Fitting a nanobody to a DUF1858 protein

A lone tryptophan, with its broad, flat indole ring, sits in a loop of a small DUF1858 domain-containing protein from Actinomycetota. That protein is our target, and the binder is a 126-residue nanobody with three binding loops, CDR1, CDR2 and CDR3. Every structure and change in binding here comes from computation, not measurement.

The target sequence is: MSGAAPGKAAPGEGGRPRVRGSTTIAELLRRHPDGSARRLLAAIGVPCAYCGGAPREPITQAARRHGRDPGAFLRVFQALDEGWPADELIAAAQRKTDKKR

The starting nanobody is: EVQLQASGGGLVQAGGSLRLSCAASGRTDDLLIMAWFRQAPGKEREFVTAIFWITGRTSYTDSVKGRFTISRDNAKNTVYLEMNSLKPEDTAVYYCATTERYNAALVRTEGFYQYWGQGTQVTVSS

Residues are numbered sequentially along each chain, not by an antibody scheme. Each round mutates the running best, initially the starting nanobody, which has no reliably predicted position on the target.

In round 1, the sequence containing Leu31→Asn and Leu32→Phe is predicted to bind more loosely. One CDR1 leucine becomes a polar amide and its neighbour becomes aromatic. Neither version docks convincingly, so contacts cannot explain the loss, and the pair is dropped.

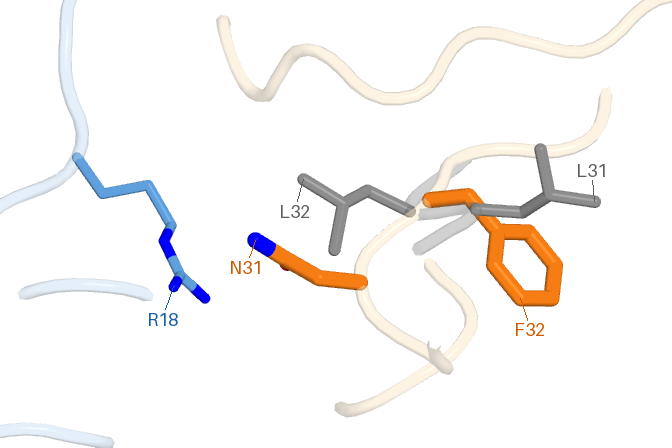
Leu31→Asn and Leu32→Phe near target Arg18, with the old binder laid onto the new pose, old side chains in gray, new ones in orange and target residues in blue. Each close-up shows one of several predicted models, with close polar atoms joined by dashes; the description keeps to bonds found in a majority of the models.

In round 2, the predicted effect of Asp29→Ile on binding is neutral. Trading a negative charge in CDR1 for a branched hydrocarbon leaves the nanobody's placement uncertain, and the aspartate stays.

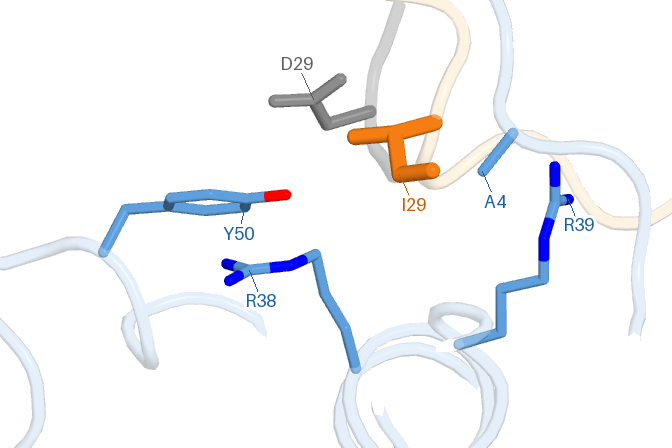
Asp29→Ile with target Ala4, Arg38, Arg39 and Tyr50.

If Trp53→Leu and Arg57→Lys are introduced, as in round 3, the computed verdict is impaired binding. CDR2 gives up a large ring and swaps one positive group for another. Without a trustworthy pose, the loss cannot be traced to either mutation.

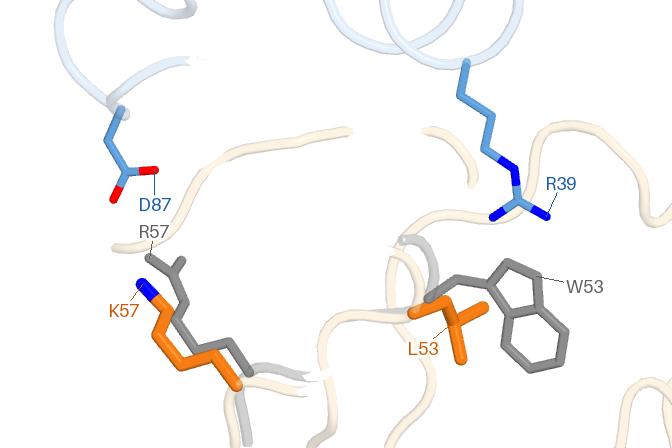
Trp53→Leu and Arg57→Lys with target Arg39 and Asp87.

Introduced into the running best in round 4, Ile54→Trp produces a predicted loss in binding. This CDR2 position stays hydrophobic but grows much bulkier, and the nanobody still finds no definite place on the target.

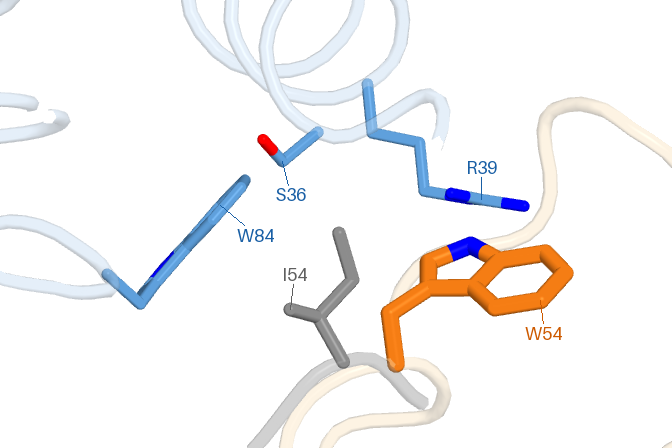
Ile54→Trp with target Ser36, Arg39 and Trp84.

Round 5's sequence, containing Arg57→Met, is expected to bind more loosely. Methionine keeps a long, flexible side chain in CDR2 but removes the positive charge. The arginine's head group may matter, though neither model is firm enough to show a partner for it.

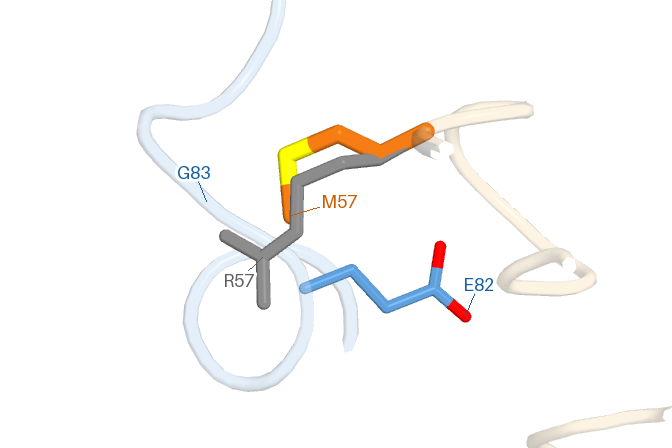
Arg57→Met near target Glu82 and Gly83, with the old binder laid onto the new pose.

In round 6, the modelled effect of Tyr102→Asp on binding is negative. A large aromatic side chain in CDR3 becomes a short acid. The docking remains unresolved, so no particular contact accounts for the result.

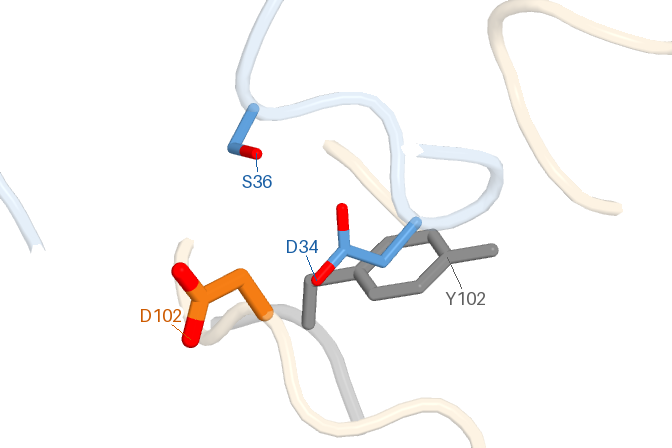
Tyr102→Asp near target Asp34 and Ser36, with the old binder laid onto the new pose.

With Thr28→Ile and Tyr102→Met in round 7, the predicted verdict is impairment. Both mutations replace a hydroxyl-bearing residue with a greasy one, in CDR1 and CDR3 respectively. No dependable pose emerges, and their effects cannot be separated.

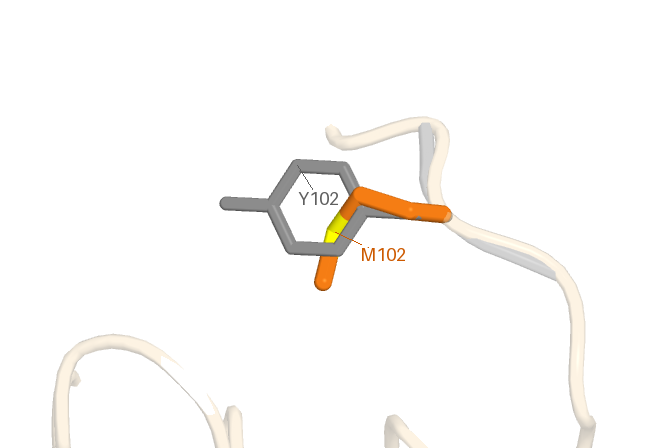
Tyr102→Met, with the old binder laid onto the new pose and no target residue close enough to draw.

Introduced together in round 8, Leu31→Tyr and Tyr102→Leu produce a computed loss in binding. CDR1 gains a ring and CDR3 loses one, again without a clear pose. Every variant lacking the binder's Tyr102 has fared worse, suggesting that it is useful, although only the aspartate was tested alone. The starting nanobody remains the running best.

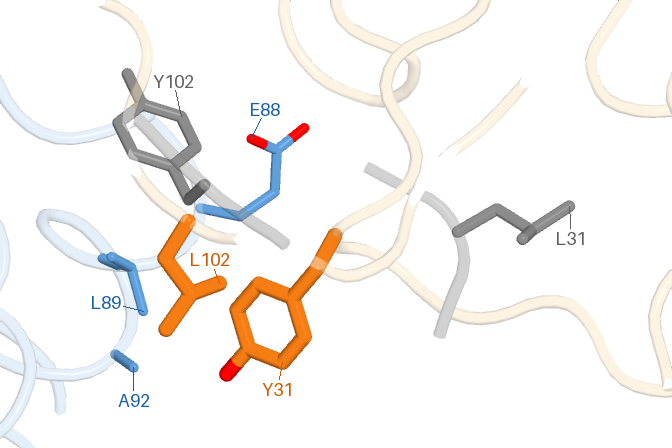
Leu31→Tyr and Tyr102→Leu with target Glu88, Leu89 and Ala92, the old binder laid onto the new pose.

In round 9, the sequence containing Leu32→Phe alone is predicted to bind far more tightly. The nanobody now takes a well-defined position, with the new CDR1 ring resting on the target's Ala42 and Ala43. Alanines offer only methyl groups, leaving a low, nonpolar stretch of helix that a broad ring probably covers better than leucine can. The same mutation was present in round 1, which points to the accompanying asparagine as the problem there. Phe32 is carried forward in the new running best.

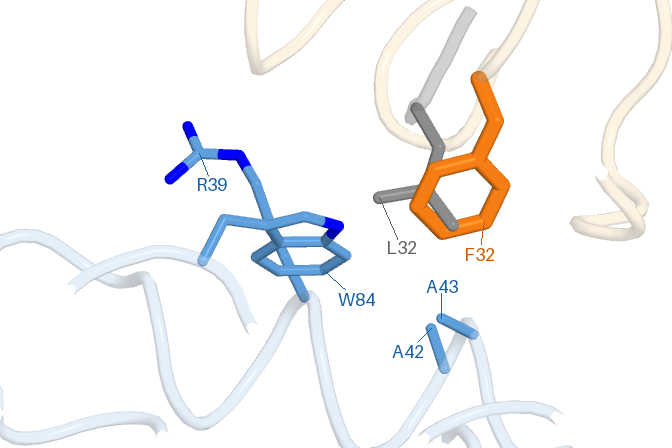
Leu32→Phe with target Arg39, Ala42, Ala43 and Trp84.

In round 10, the predicted effect of Phe32→Met with Thr55→Val is strongly negative. Methionine still lies against the target's Ala42 and Ala43 and also reaches its Arg39. In CDR2, valine touches target Trp84 just as threonine does. The contacts therefore do not explain the drop. A flexible chain may be a poor substitute for a rigid ring, but the lost threonine hydroxyl could also contribute.

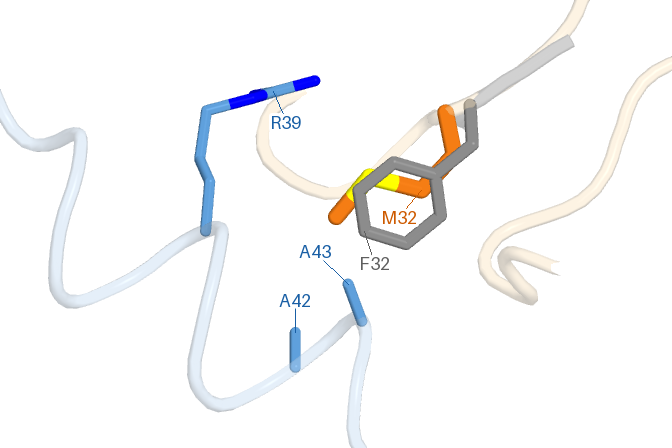
Phe32→Met with target Arg39, Ala42 and Ala43.

If Ala105→Ser is introduced, as in round 11, the computed verdict is essentially no change in binding. This CDR3 position makes no lasting contact with the target with or without the added hydroxyl, which fits the result. The alanine stays.

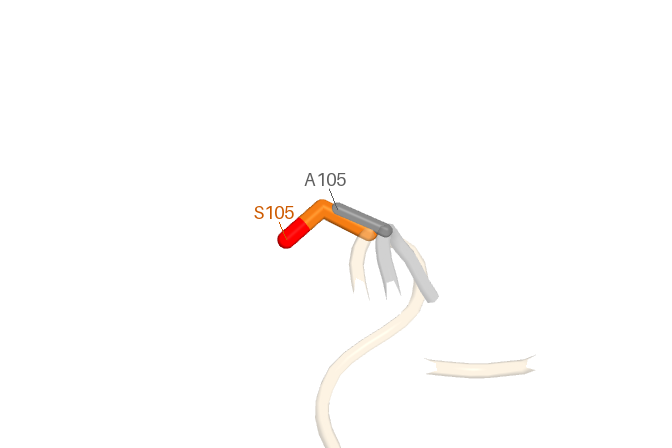
Ala105→Ser, with no target residue close enough to draw.

Introduced into the running best in round 12, Arg57→Ile produces a large predicted loss in binding. The binder's Arg57 reaches from CDR2 to form a salt bridge with target Asp87. Isoleucine is shorter and uncharged, so it cannot make that pairing, and the variant no longer docks reliably. The bridge seems to help hold the nanobody in place, consistent with the earlier loss for methionine. Whether lysine could serve is unclear, since its loss came alongside another mutation.

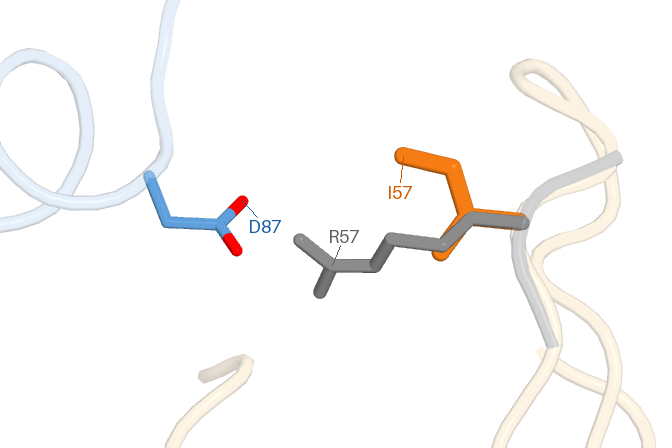
Arg57→Ile beside target Asp87, with the variant laid onto the earlier design's pose.

Round 13's sequence, containing Leu31→Phe, is expected to bind more tightly. The CDR1 leucine has no consistent contact with the target, whereas phenylalanine makes a backbone hydrogen bond to target Arg39. The ring cannot supply that bond itself, so it may help by settling the loop into a suitable shape. Phe31 joins Phe32 in the running best.

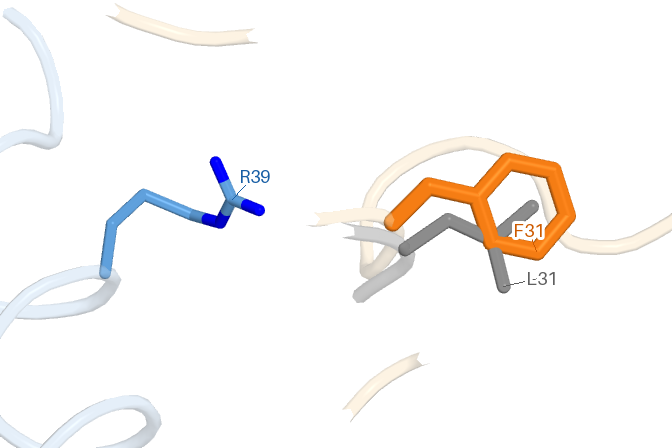
Leu31→Phe with target Arg39.

In round 14, the modelled effect of Asp30→Ser with Trp53→Leu is positive. The binder's Asp30 forms a salt bridge with target Arg38, while the serine replacing it only grazes target Arg39. At position 53 in CDR2, neither side chain holds a steady contact. These contacts offer no explanation for the gain, and neither mutation can take the credit alone. Still, a design can evidently lose a salt bridge and improve overall. Both mutations are carried forward.

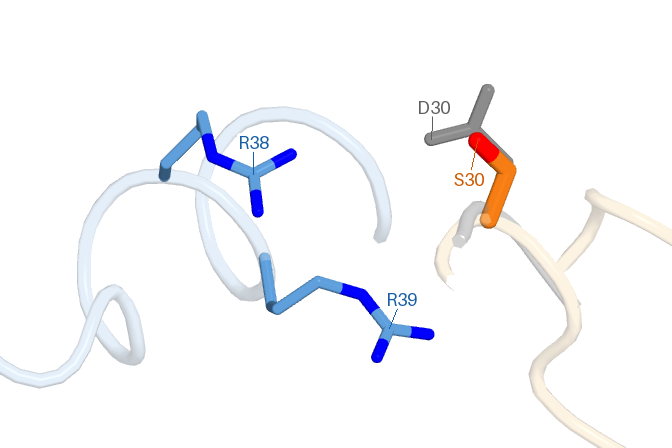
Asp30→Ser with target Arg38 and Arg39.

With Phe32→Leu in round 15, the predicted verdict is severely impaired binding. In the running best, the ring now spans the target's Arg39, Ala42, Ala43 and Trp84, and of these leucine reaches only Arg39 and Ala43. The nanobody shifts, and its Phe31 loses the backbone hydrogen bond to target Arg39. This reversal of round 9 suggests that the ring both covers the patch and positions the neighbouring loop. Phenylalanine stays.

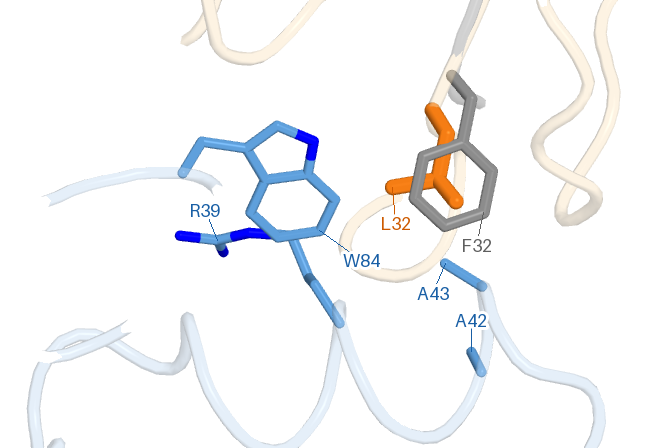
Phe32→Leu with target Arg39, Ala42, Ala43 and Trp84.

Introduced in round 16, Asp29→Ser produces no net change in predicted binding. The CDR1 aspartate has a backbone hydrogen bond to target Arg39, while serine merely brushes that residue. Neither the bond nor the negative charge appears essential, but with nothing gained, the running best keeps Asp29.

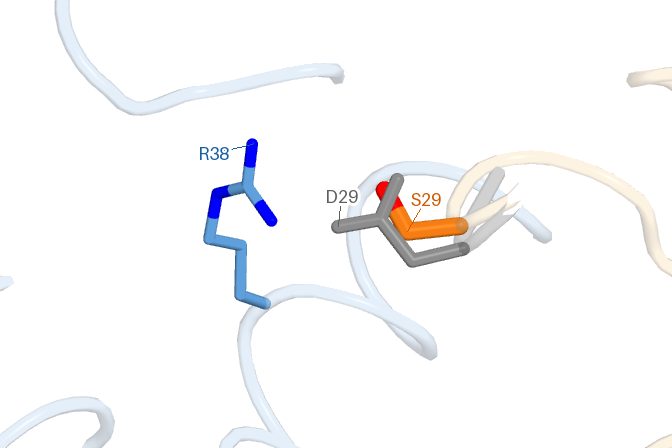
Asp29→Ser with target Arg38.

In round 17, the sequence containing Ser30→Asn is expected to bind about as tightly as the running best. Both small polar side chains make only glancing contact with target Arg39, so the amide apparently finds nothing more to do than the hydroxyl. Serine is retained.

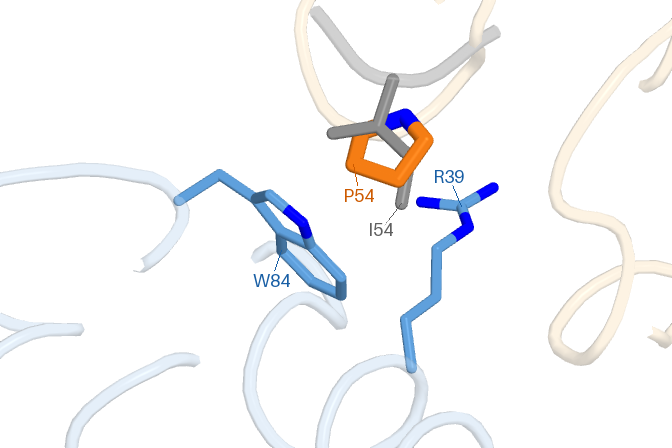
Ser30→Asn with target Arg39.

In round 18, the computed effect of Ile54→Pro on binding is strongly negative. The CDR2 isoleucine nestles against both Arg39 and Trp84 of the target, while proline keeps only the tryptophan contact. Proline also restricts the backbone and removes its amide hydrogen, so the cost may combine lost packing with a strained loop. Given the earlier loss for tryptophan, this position seems sensitive to shape as well as hydrophobicity.

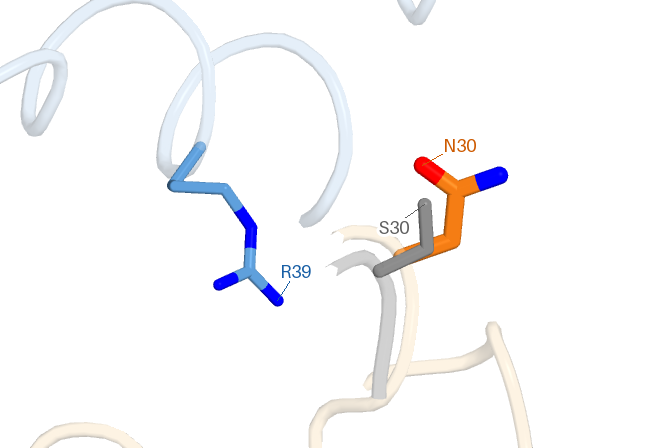
Ile54→Pro with target Arg39 and Trp84.

If Phe32→His is introduced, as in round 19, the predicted verdict is much weaker binding. Phenylalanine's fit against target Arg39, Ala42, Ala43 and Trp84 gives way to a model with no credible docking position. Histidine is also flat and aromatic, but it is smaller and much more polar, which probably suits the alanine methyl groups poorly. The mutation is discarded.

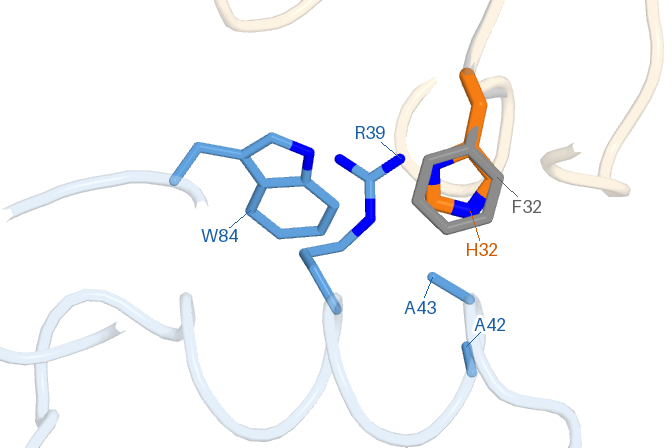
Phe32→His with target Arg39, Ala42, Ala43 and Trp84, the variant laid onto the earlier design's pose.

The best design overall is the one from round 14, carrying Asp30→Ser, Leu31→Phe, Leu32→Phe and Trp53→Leu. It has a confidently modelled interface and is predicted to bind far better than the starting nanobody.

Its sequence is: EVQLQASGGGLVQAGGSLRLSCAASGRTDSFFIMAWFRQAPGKEREFVTAIFLITGRTSYTDSVKGRFTISRDNAKNTVYLEMNSLKPEDTAVYYCATTERYNAALVRTEGFYQYWGQGTQVTVSS

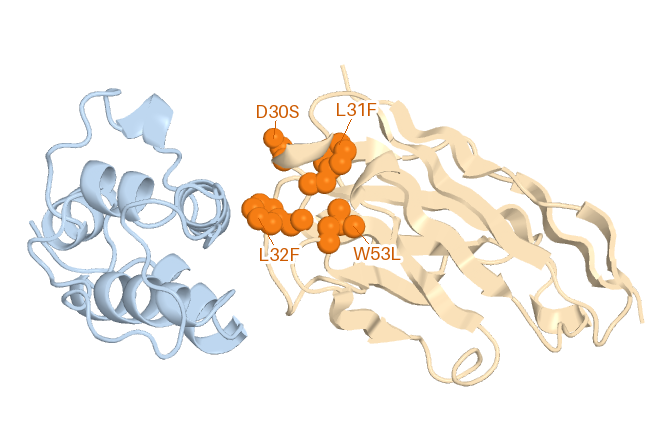
The whole final complex, with the target in pale blue, the binder in pale orange and the side chains that differ from the start as orange spheres.

What this target wants, according to the predictions, is first a large, flat, nonpolar side chain over the patch formed by its Arg39, Ala42, Ala43 and Trp84. Phenylalanine at binder position 32 fills that role. The predictions also favor phenylalanine at binder position 31, with its backbone hydrogen bond to target Arg39. In CDR2 they favor a branched hydrophobic isoleucine at 54, against target Arg39 and Trp84, and a long, positive arginine at 57 to pair with target Asp87.

CDR3 completes the modelled interface. The binder's Tyr102 lies against target Ala43, Trp84 and Ile90, hydrogen bonds to target Asp87 and makes a backbone hydrogen bond to target Gln94, a mixed setting that plausibly suits a ring with a polar tip. The binder's Thr55 rests on target Trp84 and the binder's Ala104 on target Asp87, though no round isolates what either position needs.

The predictions argue against leucine or histidine at binder position 32, proline or tryptophan at 54, an uncharged side chain at 57 and giving up the tyrosine at 102. They leave more freedom at binder positions 29, 30 and 105, where swaps among small side chains make little difference.